# Side-chain changes in a minibinder against an amidohydrolase family protein

The target is an amidohydrolase family protein from *Enterocloster clostridioformis*.

Target sequence: MNITTACHCSGGQGLDDCLTAGIDCLEHVYYITQPQVERVKKEDRWVVYTPSYALNDQLLFKFSPHDREGSLREKEIICKCLSGAIEGGLKFGIGTDGLHQGLAQEACYISGLGAKNRDVLAGITINAARICGADKSTGSIAEGKAADFAVLEGNPLDDIEALKKVTSVIQDGTIIF

Starting binder sequence: SFGNVNDDYPLSEKEEEFILDLLYSELIKQGKITKDDIKDLDYEYLVMKDKDIIFVNVTITDKKDPSNVKGSMLLKI

Computed backbone of the complex, before any changes:
Amino acid sequence: MNITTACHCSGGQGLDDCLTAGIDCLEHVYYITQPQVERVKKEDRWVVYTPSYALNDQLLFKFSPHDREGSLREKEIICKCLSGAIEGGLKFGIGTDGLHQGLAQEACYISGLGAKNRDVLAGITINAARICGADKSTGSIAEGKAADFAVLEGNPLDDIEALKKVTSVIQDGTIIF
Amino acid sequence: SFGNVNDDYPLSEKEEEFILDLLYSELIKQGKITKDDIKDLDYEYLVMKDKDIIFVNVTITDKKDPSNVKGSMLLKI
């Protein structure tokens, strides 16, 4: 399936409206419900997880309109919703939503929410590339300029934190540190 | 195996040799291994394919201790 449209939606009626409009890729989905997870699967749609907003406490407290206790309750809700979507086996990419966290840290958050490391790797590589071909608005994961390779300390299939331990990068045949 | 891993697109011997030579060269440059170490190393890889796009994760380990990871490489072909 070609991915040709994407929509930023957190949940509720907005998410339902995006699905009814035939949007191929649903971004963020912070408040996705289990009925909505079932619908996304049935209709063979994609999601993009951008967990840093909720899982990085500094970003959460900076951008949330709530006091500290309210922000932590919001975080707990978002983590439960995203974990449910991951457990539901949705097709996914991983993105940064233009915030201060890099893609490697976003991947680590999704692994921590229950995704298998092999699926997380696909989420930042092959799935991101597929999603990028469909939508220019997908920020840092939309990239025709991905590095040709990255050398890592450790194996990200065994320890996803290896994605944060880059020792060499070659991009378009040029080594970049 | 998962997500988009596809057993229907194995790497050729030339592709494997190129990838391994590249990773060994980088690990030697970084001082993680020596050229003499190579005979005592193993490798494994995972291919992730969607149509024309291929990513590979390749990992170098010690033959005597597979938990001793010398390094890995995530690359796009």

All structures and binding outcomes described here are computational predictions, and none has been measured.

## Step 1: asparagine 4 to aspartate and serine 72 to isoleucine

Predicted affinity for this variant falls sharply, and the starting design remains the baseline. In the binder's third strand, Ser72 forms hydrogen bonds with the backbones of target Leu152 and Gly154. Isoleucine keeps the first and adds packing, but loses the second, plausibly because it has no hydroxyl. The accompanying loop change removes only marginal contacts, although neither change is tested alone.

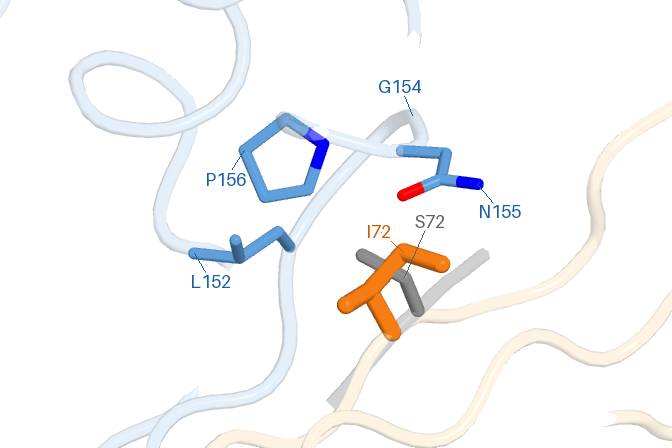
Serine 72 to isoleucine near target Leu152, Gly154 and Asn155, with the old side chain gray, the new one orange and target residues blue. In every panel, a dashed line is a polar contact in that particular model; the discussion ignores those that don't recur across predictions.

## Step 2: serine 1 to proline and leucine 46 to histidine

The computed effect on binding is essentially null, so neither change is kept. Histidine in the binder's first strand rests against target Arg118 and Leu157, as leucine does. The terminal serine has only a glancing contact to lose.

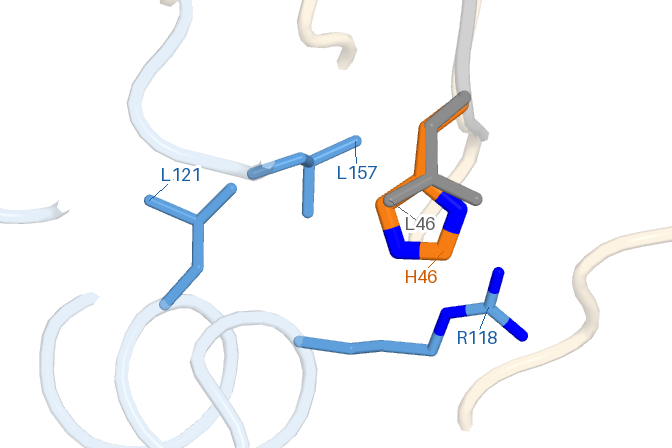
Leucine 46 to histidine beside target Arg118, Leu121 and Leu157.

## Step 3: asparagine 57 to phenylalanine

The modelled complex is likely tighter, and this variant becomes the baseline. Asn57, in the binder's second strand, forms a hydrogen bond with target Asn155, whereas phenylalanine packs against target Leu121, Asn155, Pro156 and Leu157. Covering this largely nonpolar patch appears to outweigh the loss of that bond and of another from binder Thr59.

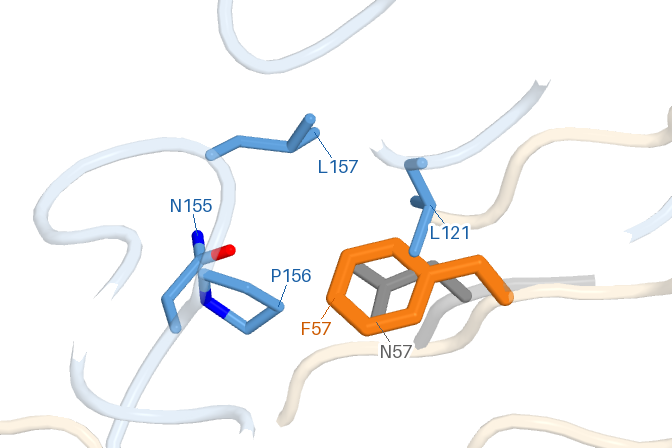
Asparagine 57 to phenylalanine among target Leu121, Asn155, Pro156 and Leu157.

## Step 4: leucine 27 to alanine

This variant is dropped, with much poorer predicted binding. Leu27, in the binder's helix, only grazes target Val151, but with alanine both that contact and the packing of binder Leu23 on Val151 disappear. The leucine may therefore help to position the helix, a role that its direct contact understates.

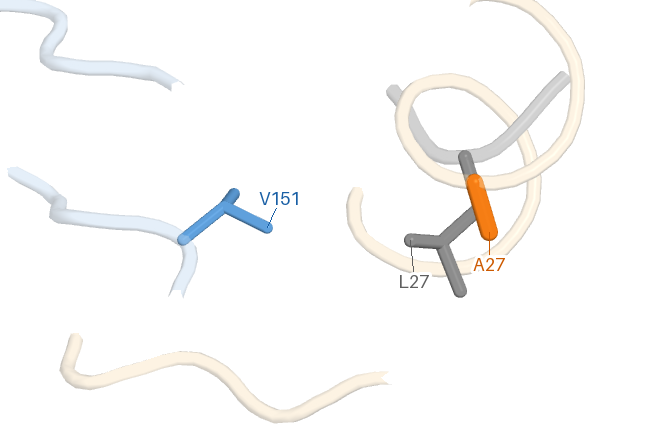
Leucine 27 to alanine near target Val151.

## Step 5: phenylalanine 18 to tryptophan and glycine 71 to arginine

Predicted binding trails that of the baseline, which stands. Neither aromatic residue at binder position 18 engages the target steadily. Arginine extends from the third strand to target Val151 and Glu153, while binder Glu26 leaves Val151 and binder Gln30 switches its hydrogen bond from target Thr167 to Ser168. The new bulk may disturb the neighboring helix.

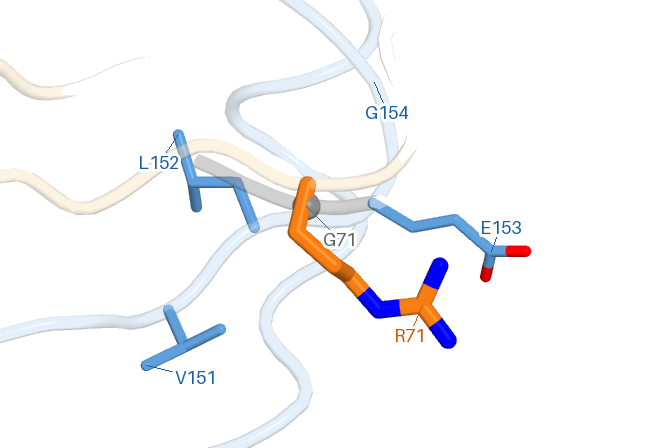
Glycine 71 to arginine beside target Val151 and Glu153.

## Step 6: glutamate 26 to tyrosine and aspartate 50 to glutamate

Together these changes make the predicted interaction far weaker, and both are discarded. In the binder's helix, Glu26 lies against target Phe149 and Val151 and forms a hydrogen bond with Ser168. Tyrosine extends the packing to target Ile170 but loses the bond. Glutamate at binder position 50 preserves the salt bridge to target Arg130, so the tyrosine is the likelier cause.

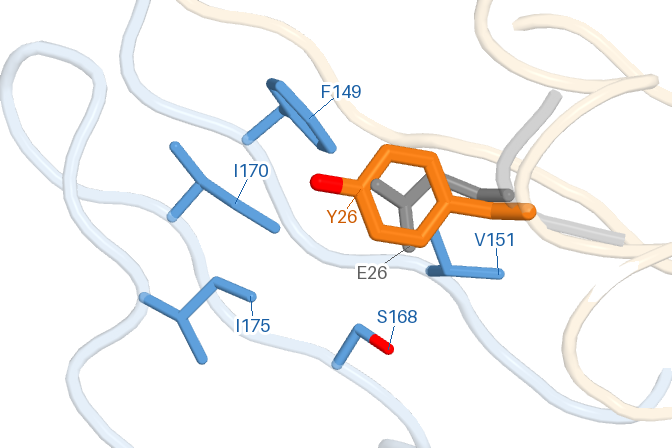
Glutamate 26 to tyrosine against target Phe149, Val151, Ser168 and Ile170.

## Step 7: phenylalanine 2 to aspartate and methionine 73 to phenylalanine

Predicted affinity drops steeply, leaving the baseline in place. Binder position 2 has no steady contact before or after. Phenylalanine in the third strand meets target Phe149 and Val151, as methionine does, but binder Leu23 and Glu26 lose their hold on Val151. A rigid ring may crowd a space that the flexible methionine shares with the helix.

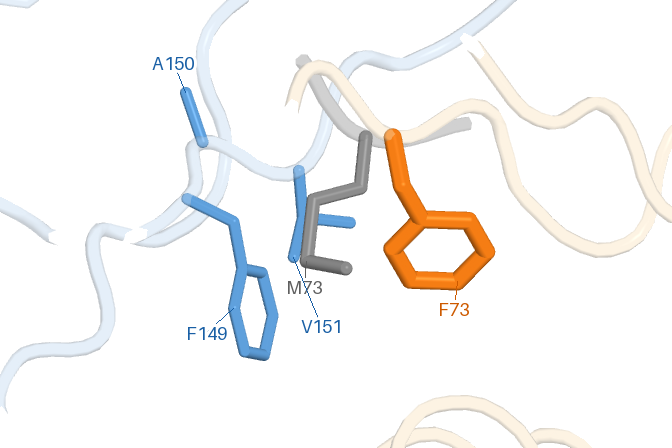
Methionine 73 to phenylalanine beside target Phe149 and Val151.

## Step 8: glutamate 26 to threonine and glutamine 30 to leucine

The computed effect on binding is strongly unfavorable, and the pair is rejected. The binder's helix loses its hydrogen bonds to target Ser168 and Thr167, along with the contact from position 26 to target Phe149. Threonine is probably too short to replace glutamate, and leucine can touch Thr167 but has no polar side-chain group to offer it.

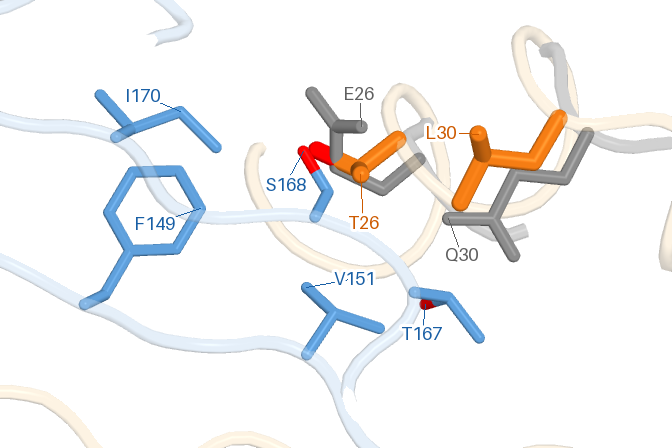
Glutamate 26 to threonine and glutamine 30 to leucine near target Val151, Thr167 and Ser168.

## Step 9: leucine 75 to valine

The modelled complex is likely about as tight as the baseline's, and leucine is retained. Valine in the binder's third strand still reaches target Phe149, suggesting that this contact does not need the longer side chain.

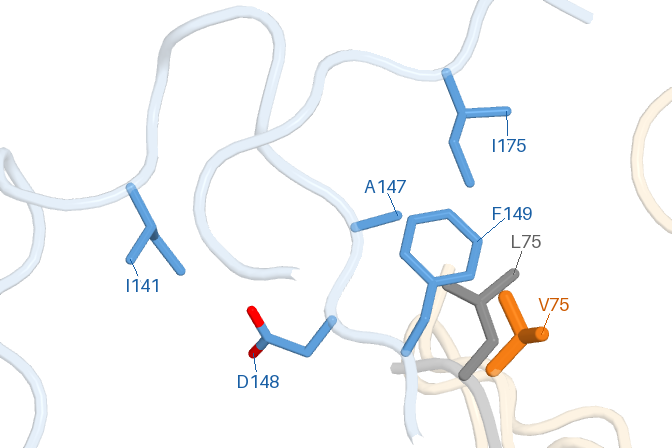
Leucine 75 to valine beside target Phe149.

## Step 10: phenylalanine 2 to tyrosine and methionine 73 to glutamine

This variant is set aside, as it is predicted to bind less well. Tyrosine in the binder's terminal loop gains a hydrogen bond to target Lys41 and packs on Gly89, away from the main site. Glutamine keeps methionine's contact with target Phe149 but loses Val151, perhaps because an amide suits this nonpolar surface poorly.

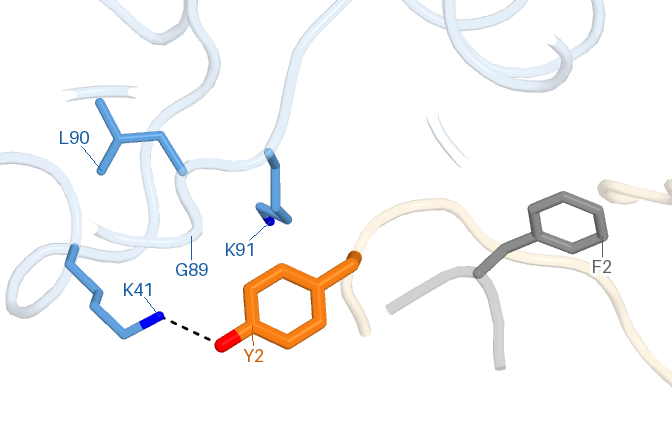
Phenylalanine 2 to tyrosine near target Lys41 and Gly89, with the old binder laid onto the new pose.

## Step 11: leucine 23 to phenylalanine and serine 72 to methionine

Predicted binding falls far short of the baseline's, so neither change is adopted. Phenylalanine keeps the helix's contact from position 23 to target Val151. Methionine, like isoleucine earlier, loses the hydrogen bond to target Gly154. It also settles on target Asn155 and Pro156 while binder Phe57 loses both, which suggests competition for the same surface.

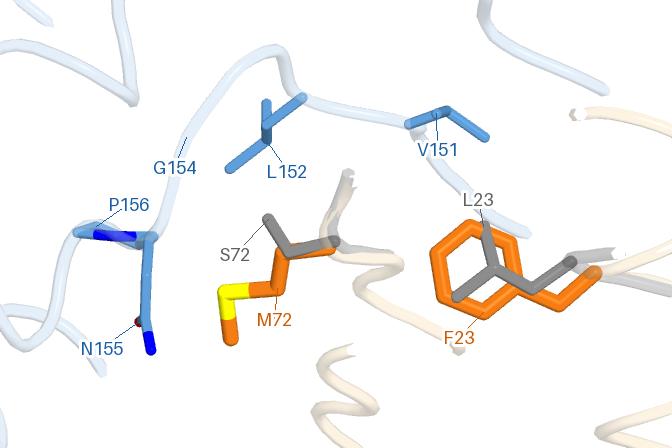
Serine 72 to methionine and leucine 23 to phenylalanine near target Val151, Gly154, Asn155 and Pro156.

## Step 12: glutamate 26 to proline and lysine 49 to arginine

Relative to the baseline, the predicted interaction is weaker, and the pair is not kept. Proline retains contact with target Val151 but loses Phe149 and the hydrogen bond to Ser168, and it may also distort the binder's helix. In the first strand, arginine merely brushes target Ile126, as lysine does.

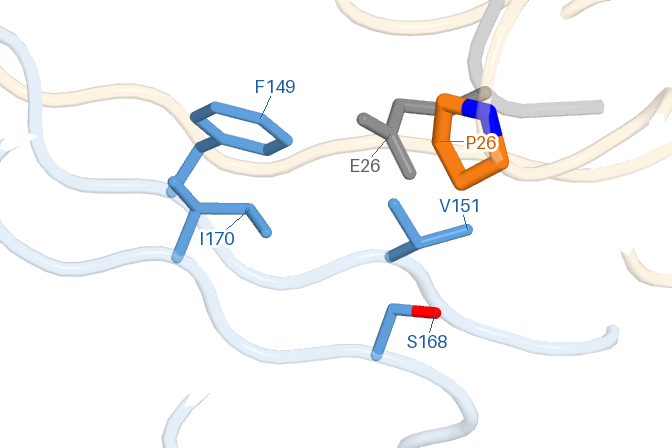
Glutamate 26 to proline near target Phe149, Val151 and Ser168.

## Step 13: isoleucine 19 to threonine and leucine 46 to glutamate

Predicted affinity stays about the same, as does the baseline. Binder position 19 has no steady target contact with either residue. Glutamate replaces leucine's packing on target Arg118 with a salt bridge, while binder Phe57 loses target Leu121. These effects may offset each other, and an exposed ion pair often contributes little because water competes for both charges.

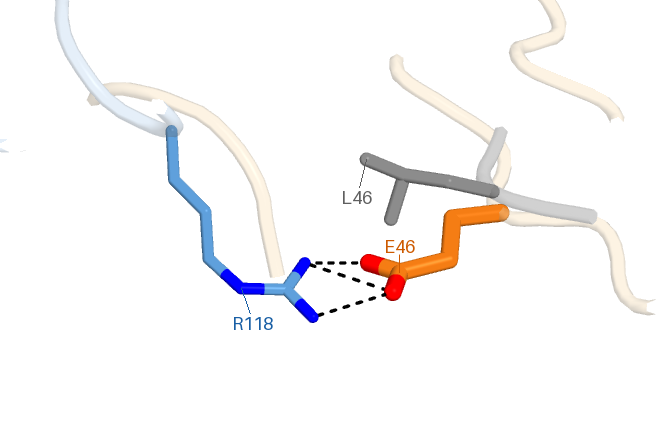
Leucine 46 to glutamate beside target Arg118.

## Step 14: phenylalanine 2 to methionine

The computed effect on binding is negligible, and phenylalanine stays. Neither side chain holds the target steadily, consistent with a loosely placed binder terminus.

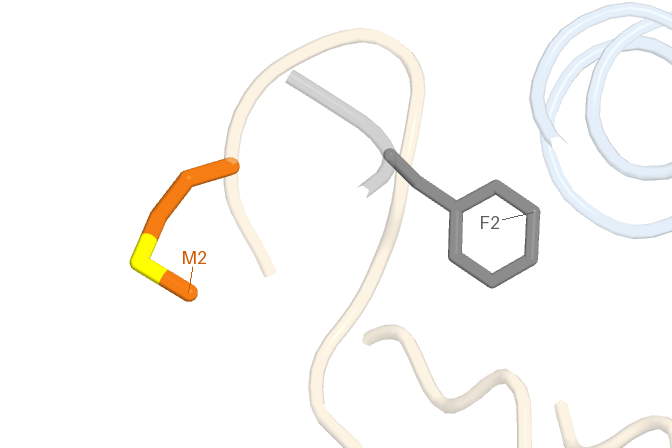
Phenylalanine 2 to methionine, with the old binder laid onto the new pose and no target residue close enough to draw.

## Step 15: phenylalanine 57 to leucine and leucine 75 to alanine

The modelled complex is likely tighter than the baseline's, and both changes are carried forward. Leucine in the binder's second strand keeps target Pro156 and Leu157 but gives up Leu121 and Asn155, while alanine still touches target Phe149. Smaller side chains may let the strands seat more comfortably, but the contacts do not explain the gain, and neither change can be credited alone.

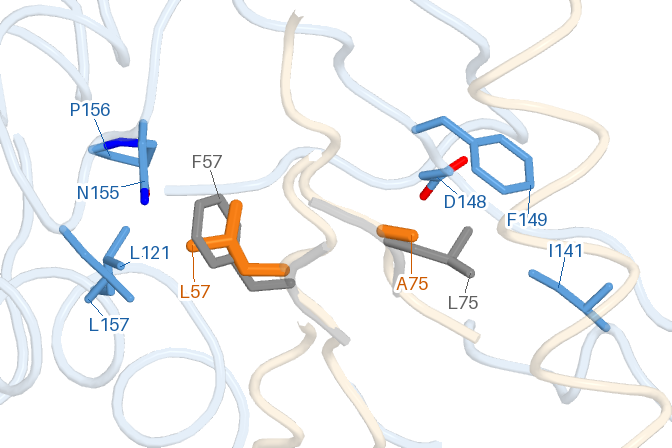
Phenylalanine 57 to leucine and leucine 75 to alanine near target Phe149, Pro156 and Leu157.

## Step 16: glutamate 15 to glutamine and isoleucine 53 to leucine

This pair brings no predicted gain or loss and is not retained. Leucine reproduces isoleucine's packing from the binder's second strand onto target Ile126 and Ala129. Glutamine adds a contact from the helix to target Phe177, without apparent benefit.

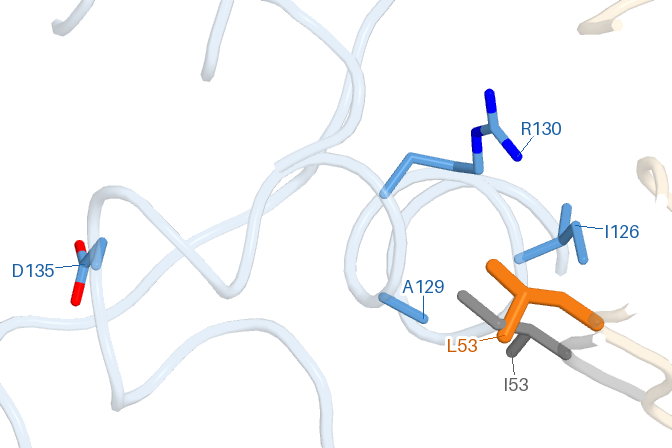
Isoleucine 53 to leucine beside target Ile126 and Ala129.

## Step 17: glutamate 15 to methionine and glutamine 30 to threonine

Predicted binding lags behind the baseline's, and both changes are dropped. Binder position 15 has no steady contact before or after. Threonine loses glutamine's hydrogen bond to target Thr167 and only skims Ser168, suggesting that position 30 needs reach as well as polarity.

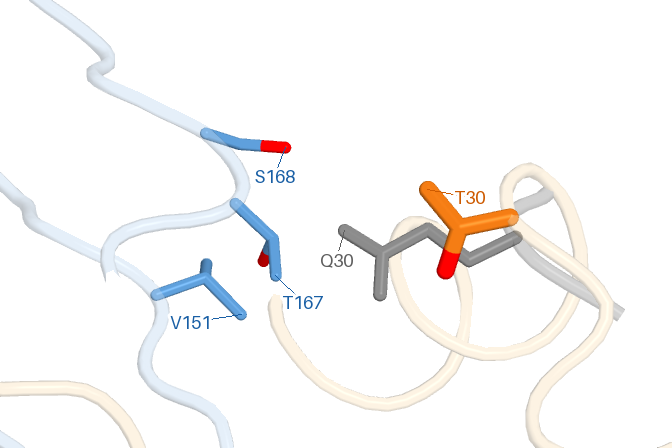
Glutamine 30 to threonine near target Thr167 and Ser168.

## Step 18: aspartate 7 to glutamate

The predicted interaction is neither stronger nor weaker, so aspartate remains. Asp7, in the binder's terminal loop, packs against target Arg118 and forms a salt bridge with it, whereas glutamate makes no steady contact. That ion pair therefore seems dispensable.

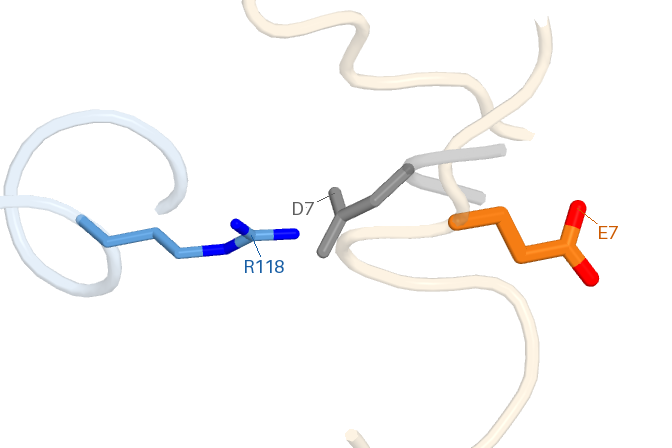
Aspartate 7 to glutamate near target Arg118.

## The resulting design

The best design is that of step 15, which differs from the start by asparagine 57 to leucine and leucine 75 to alanine. It is predicted to bind better than the starting design, with a confidently modelled interface.

Final binder sequence: SFGNVNDDYPLSEKEEEFILDLLYSELIKQGKITKDDIKDLDYEYLVMKDKDIIFVLVTITDKKDPSNVKGSMLAKI

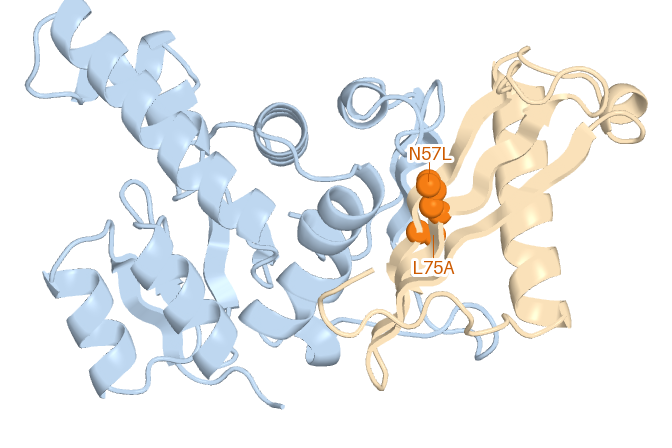
The whole final complex, with the target pale blue, the binder pale orange and the side chains that differ from the start as orange spheres.

## What the target asks of a binder

The predictions favor a binder strand whose positions 72, 74 and 76 pair with the backbone of target Leu152, Ala150 and Asp148. Beside it, binder Met48, Ile53 and Phe55 provide nonpolar cover around target Ile126, and binder Asp50 pairs with target Arg130. The clearest improvement comes from a hydrophobic side chain at binder position 57, facing target Pro156 and Leu157.

Around target Phe149 and Val151, the models favor retaining binder Leu23, Leu27 and Met73, while position 75 can be small. Binder Glu26 and Gln30 supply long polar side chains for target Ser168 and Thr167, and the small Ser72 bonds to target Gly154. Apart from that for Leu27, these preferences are inferred from paired changes.

The changes to avoid, on these predictions, are trimming binder Leu27, adding bulk at positions 71 to 73, and trading the hydrogen bonds of positions 26, 30 or 72 for packing. Salt bridges to target Arg118 appear to offer little.